# Mutating a nanobody against a Burkholderiaceae copper-binding protein

The target was a copper-binding protein of the plastocyanin/azurin family, from Burkholderiaceae.

Target sequence: MQGHMQTQTQSPNAAVIRNFMFMPMAMTVKAGSTVTWKNLDGEPHTVVNDAGMFRSAALDQNDTYQFRFDKPGIYKIFCGIHPNMKQTITVQ

The binder was a nanobody, numbered here sequentially along its chain, with three variable loops, CDR1 to CDR3.

Starting sequence: QVQLQESGGGLVQPGGSLRLSCIASGRISSLNAMGWFRQVPGKERTFVSGIILGGDSTYYVNSVKGRFTISRDRAKNTVYLQMNSLKPEDTAVYYCAALSLEDFEMYWGQGTQVTVSS

Predicted starting complex, target first:
């Protein structure tokens, strides 16, 4: 069951990880944008693309990870430690 | 630098209603969303409902759909949770939350107790 807070496409190229959720769970960015994730949980999390294009190291509390999205497309993101934590990033 | 002040919790019989309020103050122009989480003792805080401040889109966990309604008063920087048809399983501490992606922060109120009991 999906629990989340979301923002619209005019948000910064930023996401947080809190309460075992990516926030926003869906976001749209322009090609060439860099997205930054920050883990706000005390538990470690990772940022992993399901197509294998990138994988962060374990992010402790307040750690960040960045990835630049050059190619338009739909990118599915999950936490490798907690695989039910999911996010969709649309690049256009 | 955002402060959240909750009110409206209390004791109510099953089938009753409560309205929670959350007033945001401080650097509120940076906020992207506000919402409500709840926590029972010994469990993680879980999402209840949220509202996107830019376009007023609303979201709910399935267990409260049709019973709870989130809304806001833009002029008062206040978000409301109207809770109808309350059940004993809705008993929890309810926390207001605010998300700032520009600040990479999630702000919390101190919580308000909702108890649904005969």
């Amino acid at each position: 069951m999906q629990g989340h807070m979301q923002t619209q496409t005019q948000s910064p190229n930023a996401a947080v990880i809190r309460n075992f959720m990516f926030m926003p769970m869906a976001m749209t960015v322009k090609a060439g944008s860099t997205v930054t994730w920050k883990n706000l949980d005390g538990e470690p999390h990772t940022v992993v693309n399901d197509a294998g294009m990138f994988r962060s190291a374990a992010l402790d509390q307040n750690d960040t990870y960045q990835f630049r999205f050059d190619k338009p497309g739909i990118y599915k993101i999950f936490c490798g430690i907690h695989p039910n934590m999911k996010q969709t990033i649309t690049v256009q | 630098q955002v402060q959240l002040q909750e009110s409206g919790g209390g004791l109510v019989q099953p089938g009753g209603s409560l309205r929670l309020s959350c007033i945001a103050s401080g650097r509120i122009s940076s906020l992207n969303a506000m919402g409500w989480f709840r926590q029972v003792p010994g469990k993680e805080r879980t999402f209840v409902s949220g509202i996107i401040l830019g376009g007023d889109s609303t979201y709910y966990v399935n267990s409260v759909k049709g019973r709870f309604t989130i809304s806001r008063d833009r002029a008062k920087n206040t978000v409301y949770l109207q809770m109808n048809s309350l059940k004993p399983e809705d008993t929890a501490v309810y926390y207001c939350a605010a998300l700032s992606l520009e600040d990479f922060e999630m702000y919390w109120g101190q919580g308000t107790q909702v108890t649904v009991s005969s």

The site lay mostly within the target's first 26 residues, a mix of loops and strands, and extended to Thr36, Lys38 and Leu40. All structures and binding changes below are a model's predictions, not experimental observations. A script chose the mutations, and each mutant was built on and compared with the template, the best design up to that point.

## 1. Gly54Ser and Tyr59Gln

Both mutations fell in CDR2 of the starting design, which the model could not place reliably, so the old contacts were unknown. The pair was predicted to strengthen binding and became the template. Gln59 rested against the target's Met25, while Ser54 found no lasting partner. The new contact may have helped, but the two effects could not be separated.

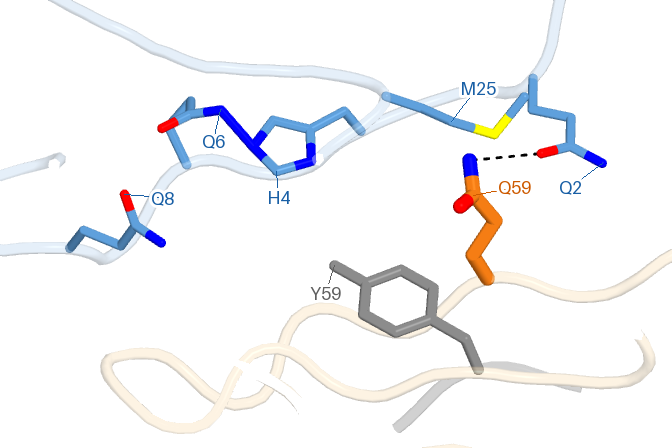
Tyr59Gln near the target's Gln6, Gln8 and Met25, with the old side chain gray, the new one orange and target residues blue. Dashes in these pictures mark polar contacts in a single prediction; the discussion ignores those that don't recur across predictions.

## 2. Phe104Leu and Glu105Gly

In CDR3, Phe104 lay across the target's Ala14, Val16, Thr36 and Lys38, and Glu105 grazed its Leu40. The modelled interaction got much weaker, and the template was kept. The mutant had no dependable placement. Leucine may have covered this strand surface less well than a flat ring, and glycine may have loosened the loop.

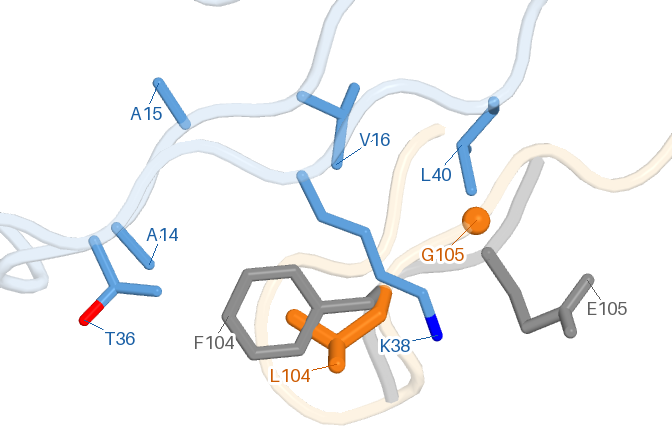
Phe104Leu and Glu105Gly with the target's Ala14, Val16, Thr36, Lys38 and Leu40.

## 3. Ser57Asn

Ser57, in CDR2, had no stable contact with the target. The mutant scored about level with the template and was not adopted. Asn57 was equally unengaged, suggesting that one small polar residue served as well as another.

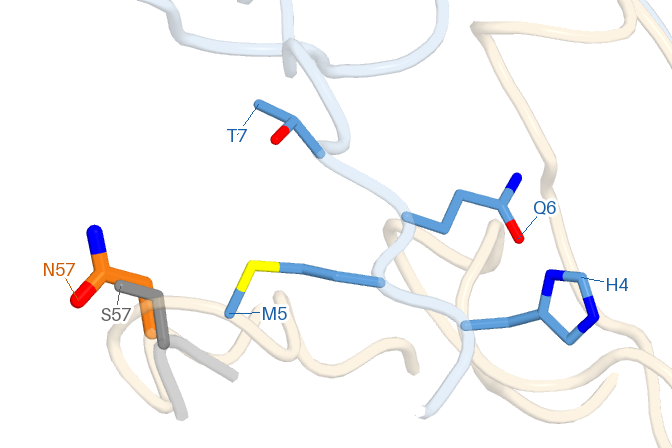
Ser57Asn near the target's His4, Met5, Gln6 and Thr7.

## 4. Ser57Asn and Leu101Arg

The free Ser57 was changed again, along with CDR3's Leu101, which nestled against the target's Ala14, Ala15 and Pro24. This mutant came out far behind in the prediction and was dropped. Its position on the target was uncertain. Since Ser57Asn alone had been neutral, the likely cause was arginine, whose charge would be poorly accommodated among nonpolar side chains.

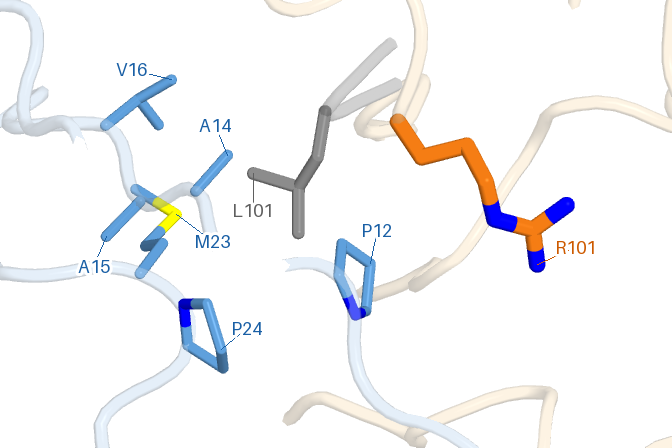
Leu101Arg with the target's Pro12, Ala14, Ala15 and Pro24.

## 5. Ile52Met

Ile52, in CDR2, only brushed the target's Pro24. Methionine was predicted to strengthen binding, and the template took it on. Met52 made fuller contact with Pro24, probably because its longer, unbranched side chain could reach the proline ring.

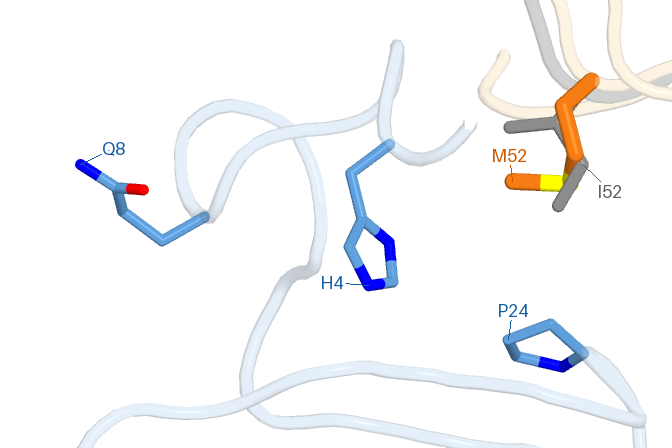
Ile52Met with the target's His4, Gln8 and Pro24.

## 6. Glu102Phe

Glu102, in CDR3, held no consistent contact with the target. The mutant scored far below the template in the prediction and was set aside. The model no longer settled on a binding arrangement, a loss that the old contacts did not explain.

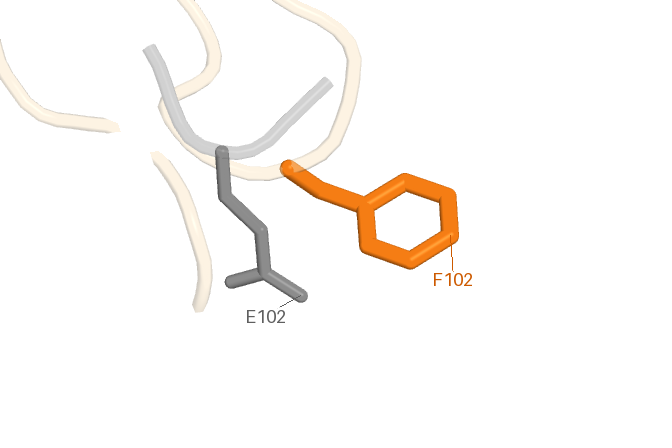
Glu102Phe, with no target residue close enough to be drawn.

## 7. Ser57Asn and Phe104Leu

Two earlier mutations were combined, at the unengaged Ser57 and at Phe104, which covered the target's Ala14, Val16, Thr36 and Lys38. Predicted binding weakened, so the template stood. Again no reliable complex emerged. Ser57Asn had been harmless on the previous template, which pointed to the loss of the aromatic ring.

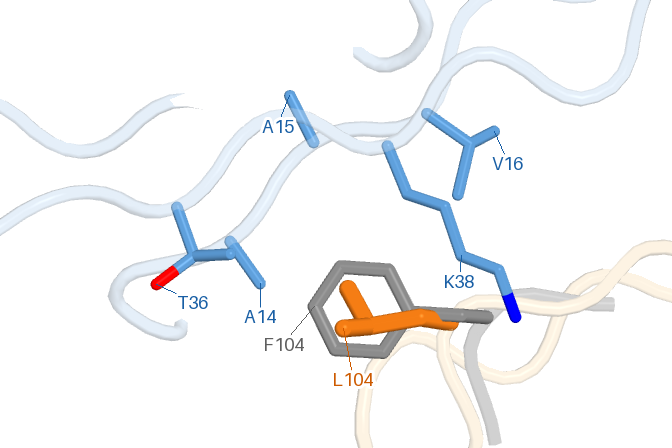
Phe104Leu with the target's Ala14, Val16, Thr36 and Lys38.

## 8. Ser57Gly and Leu99Pro

Ser57 had no partner, whereas Leu99, in CDR3, sat against the target's Val16 and Met23. The modelled interaction became far weaker, and neither mutation was kept. The mutant could not be placed with confidence. Proline may have shortened a hydrophobic contact and distorted the backbone, though a cost from glycine could not be excluded.

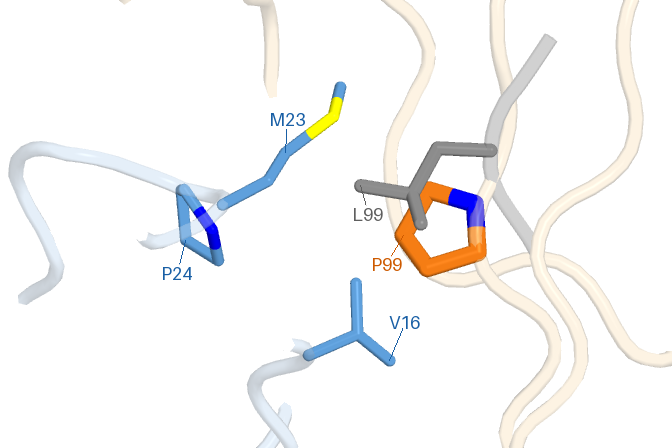
Leu99Pro with the target's Val16, Met23 and Pro24.

## 9. Glu102Phe and Asp103Glu

Neither of these acidic CDR3 residues was in steady touch with the target. Together the mutations came out ahead in the prediction and were carried forward. Phe102 now leaned on the target's Pro12, a common pairing for an aromatic ring, while Glu103 stayed free. Glu102Phe alone had fared very badly on the same template, so its effect depended on residue 103. The contacts did not show why.

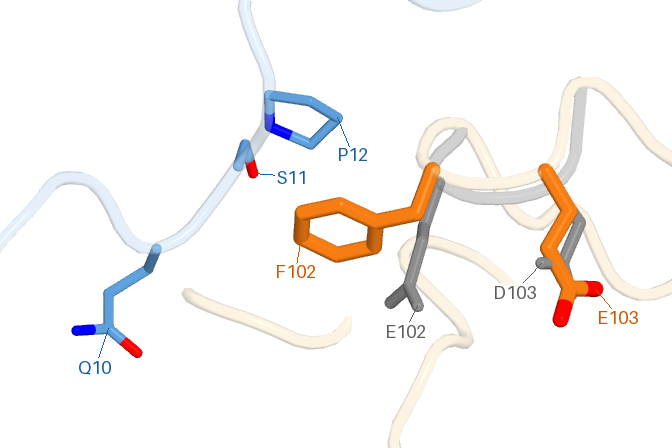
Glu102Phe and Asp103Glu beside the target's Gln10, Ser11 and Pro12.

## 10. Ser54Val

In the current template, Ser54 lightly touched the target's Ser11. Valine left predicted binding essentially unchanged, and serine was retained. Val54 met the target's Thr9, apparently too modest a contact to matter.

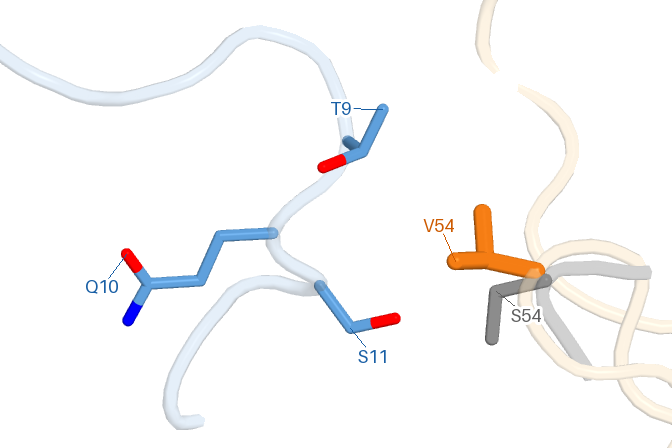
Ser54Val beside the target's Thr9, Gln10 and Ser11.

## 11. Leu101Lys

Leu101 was by now surrounded by the target's Pro12, Ala14, Ala15 and Pro24. Lysine was predicted to weaken binding greatly and was rejected. The model lost any clear placement. As with arginine, a charged group probably suited this nonpolar patch poorly.

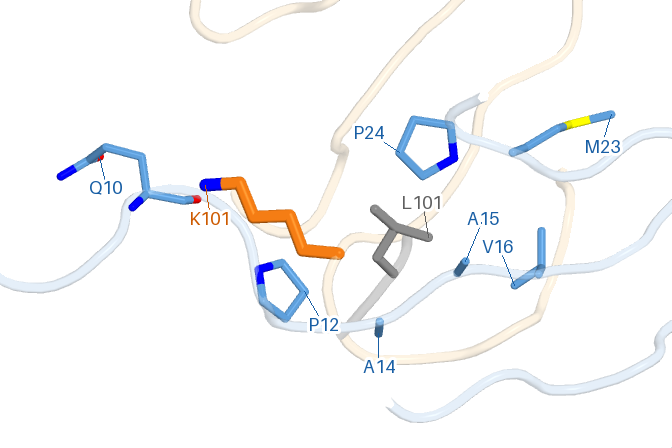
Leu101Lys with the target's Pro12, Ala14, Ala15 and Pro24.

## 12. Leu101Phe

The same leucine, among the same target prolines and alanines, was changed to phenylalanine. This mutant fell far below the template in the prediction, and leucine stayed. The complex was again ill-defined. Hydrophobicity alone was evidently not enough: all three replacements were bigger than leucine, suggesting a tight limit on size or shape.

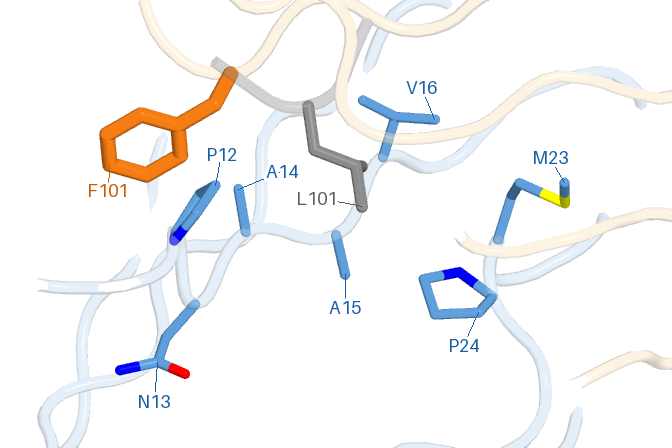
Leu101Phe with the target's Pro12, Ala14, Ala15 and Pro24.

## 13. Ser100Asn and Phe102Trp

In CDR3, Ser100 had no regular partner, and Phe102 contacted the target's Pro12. The modelled interaction got stronger, making this the new template. Trp102 spanned both Ser11 and Pro12 of the target, while Asn100 remained unengaged. The broader ring was a plausible reason, although neither mutation was tested alone.

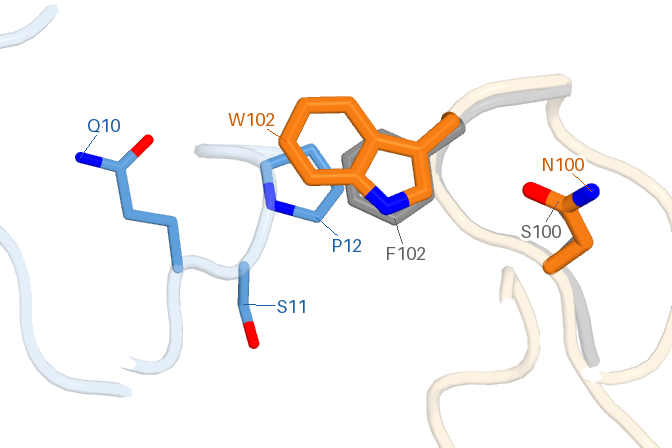
Phe102Trp and Ser100Asn beside the target's Gln10, Ser11 and Pro12.

## 14. Phe104Glu

Phe104 still lay over the target's Ala14, Val16, Thr36 and Lys38. With glutamate, predicted binding dropped sharply, and the template was unchanged. No trustworthy arrangement was found. Although glutamate can pair with lysine, the ring had probably supplied broad nonpolar contact, perhaps including the carbon chain of Lys38, that a carboxylate could not replace.

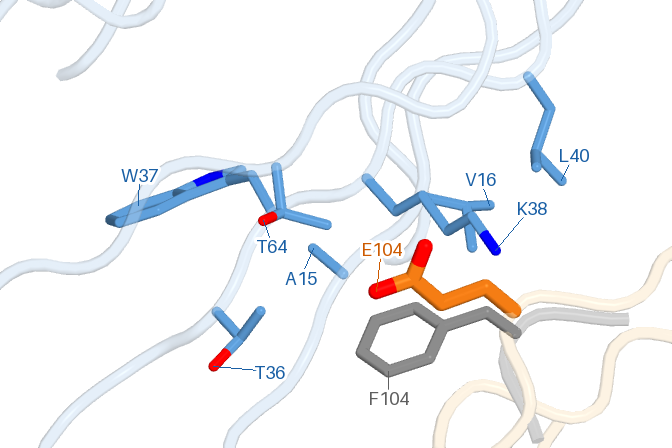
Phe104Glu with the target's Val16, Thr36, Lys38 and Leu40.

## 15. Ser54Phe

Ser54 had kept its marginal contact with the target's Ser11. The prediction put the phenylalanine mutant roughly even with the template, so it was not taken forward. Phe54 lay along the target's Gln8, Thr9 and Gln10, but the binder's Arg45 lost a backbone hydrogen bond to the target's Asn19. Gain and loss may have cancelled.

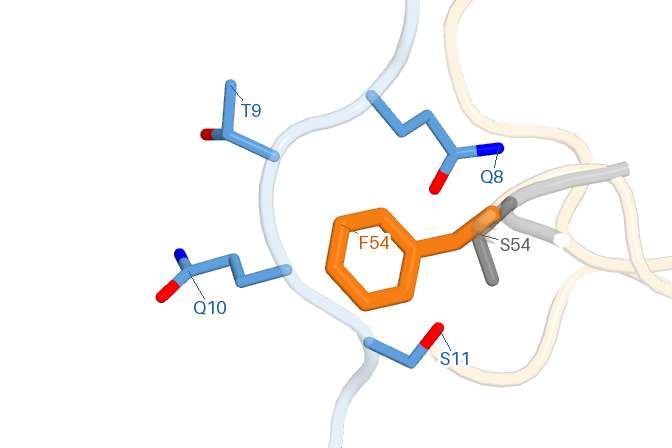
Ser54Phe beside the target's Gln8, Thr9, Gln10 and Ser11.

## 16. Ser54Ile

Isoleucine was next tried in place of Ser54, at the edge of the target's Ser11. It was predicted to strengthen binding and entered the template. Ile54 fitted against the target's Gln8 and Gln10. CDR1 also gained contacts: Ile28 met the target's Gly3, and Ser29 and Ser30 formed backbone hydrogen bonds to its Gln8. Isoleucine, between valine and phenylalanine in size, may have held the target's N-terminal segment where CDR1 could engage it.

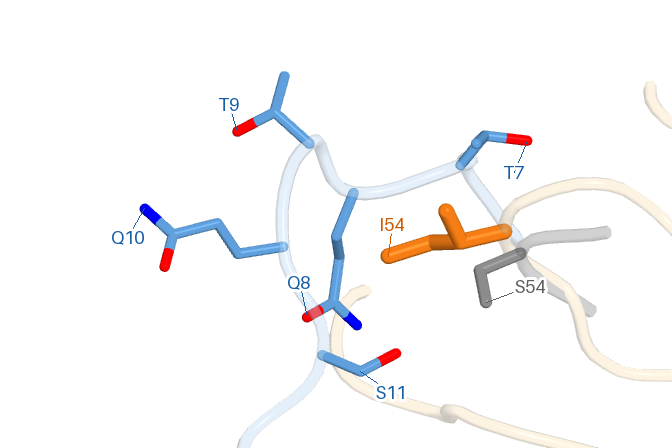
Ser54Ile beside the target's Gln8, Thr9, Gln10 and Ser11.

## 17. Ile54Glu and Trp102Ala

Ile54 touched the target's Gln8 and Gln10. Trp102 covered its Ser11 and Pro12 and, in this template, also hydrogen-bonded to Gln8. The double mutant came out behind in the prediction and was discarded. The binder shifted, with Glu54 touching Thr9, Ala102 finding no partner, and Ile28 losing the target's Gly3, His4 and Met5. Both mutations removed support around Gln8, so either could have loosened the segment.

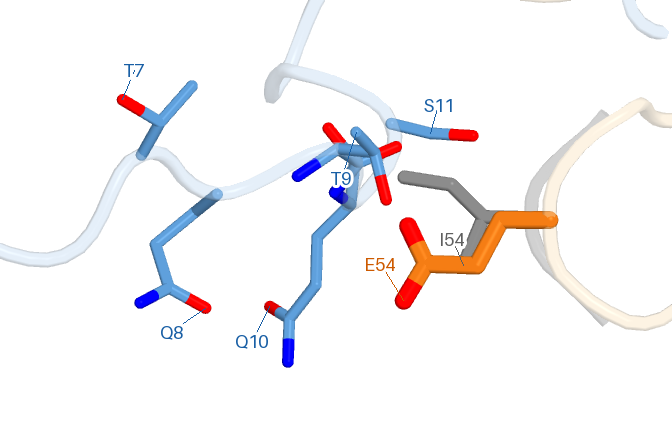
Ile54Glu beside the target's Gln8, Thr9 and Gln10.

## 18. Leu53Thr and Phe104Tyr

Leu53, in CDR2, pressed against the target's Met5, and Phe104 occupied its usual strand patch. The modelled interaction got weaker, and the template was retained. Tyr104 preserved the contacts with Ala14, Val16, Thr36 and Lys38, but Thr53 no longer held Met5, and Ile28 again lost Gly3, His4 and Met5. This suggested the shorter, more polar threonine as the cause, without clearing tyrosine.

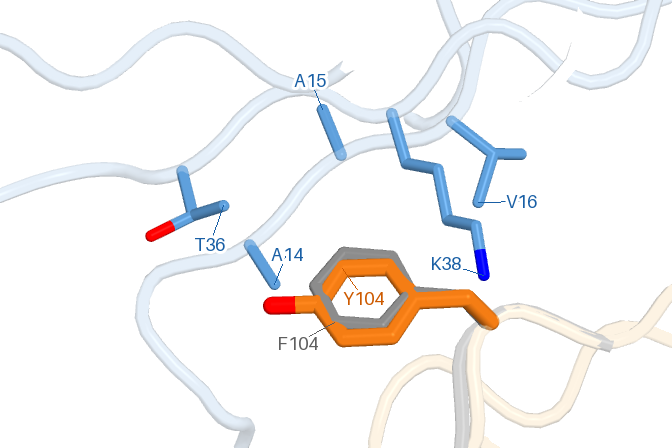
Phe104Tyr with the target's Ala14, Val16, Thr36 and Lys38.

## What the predictions favored

The best design was mutant 16, which scored far above the start and had a confidently modelled interface. It carried Ile52Met, Gly54Ile, Tyr59Gln, Ser100Asn, Glu102Trp and Asp103Glu.

Final sequence: QVQLQESGGGLVQPGGSLRLSCIASGRISSLNAMGWFRQVPGKERTFVSGIMLIGDSTQYVNSVKGRFTISRDRAKNTVYLQMNSLKPEDTAVYYCAALNLWEFEMYWGQGTQVTVSS

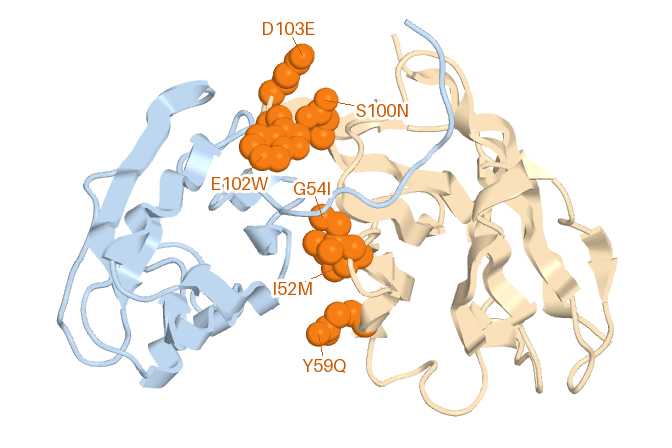
The final complex, with the target pale blue, the binder pale orange and side chains that differ from the start as orange spheres.

The predictions favored a largely hydrophobic CDR3: leucine at 99 against the target's Val16 and Met23, leucine at 101 among its prolines and alanines, and phenylalanine at 104 across its strands. Tryptophan at 102 suited the target's Ser11 and Pro12, though an aromatic residue there was favored only alongside Glu103.

In CDR2, they favored methionine at 52 for the target's Pro24, leucine at 53 for Met5 and isoleucine at 54 for Gln8 and Gln10, with Gln59 beside Met25. CDR1 added backbone hydrogen bonds to Gln8. The framework's Phe37 and Phe47, never mutated, rested on the target's methionine-rich stretch from Met21 to Met25.

The predictions argued against charge or extra bulk at 101 and against losing the ring at 104. Mutants with proline at 99, threonine at 53, or glutamate at 54 and alanine at 102 also fell behind, though these changes were seen only in pairs. Extra contacts at 54 did not guarantee a predicted gain, which came only when CDR1 also engaged the target more fully.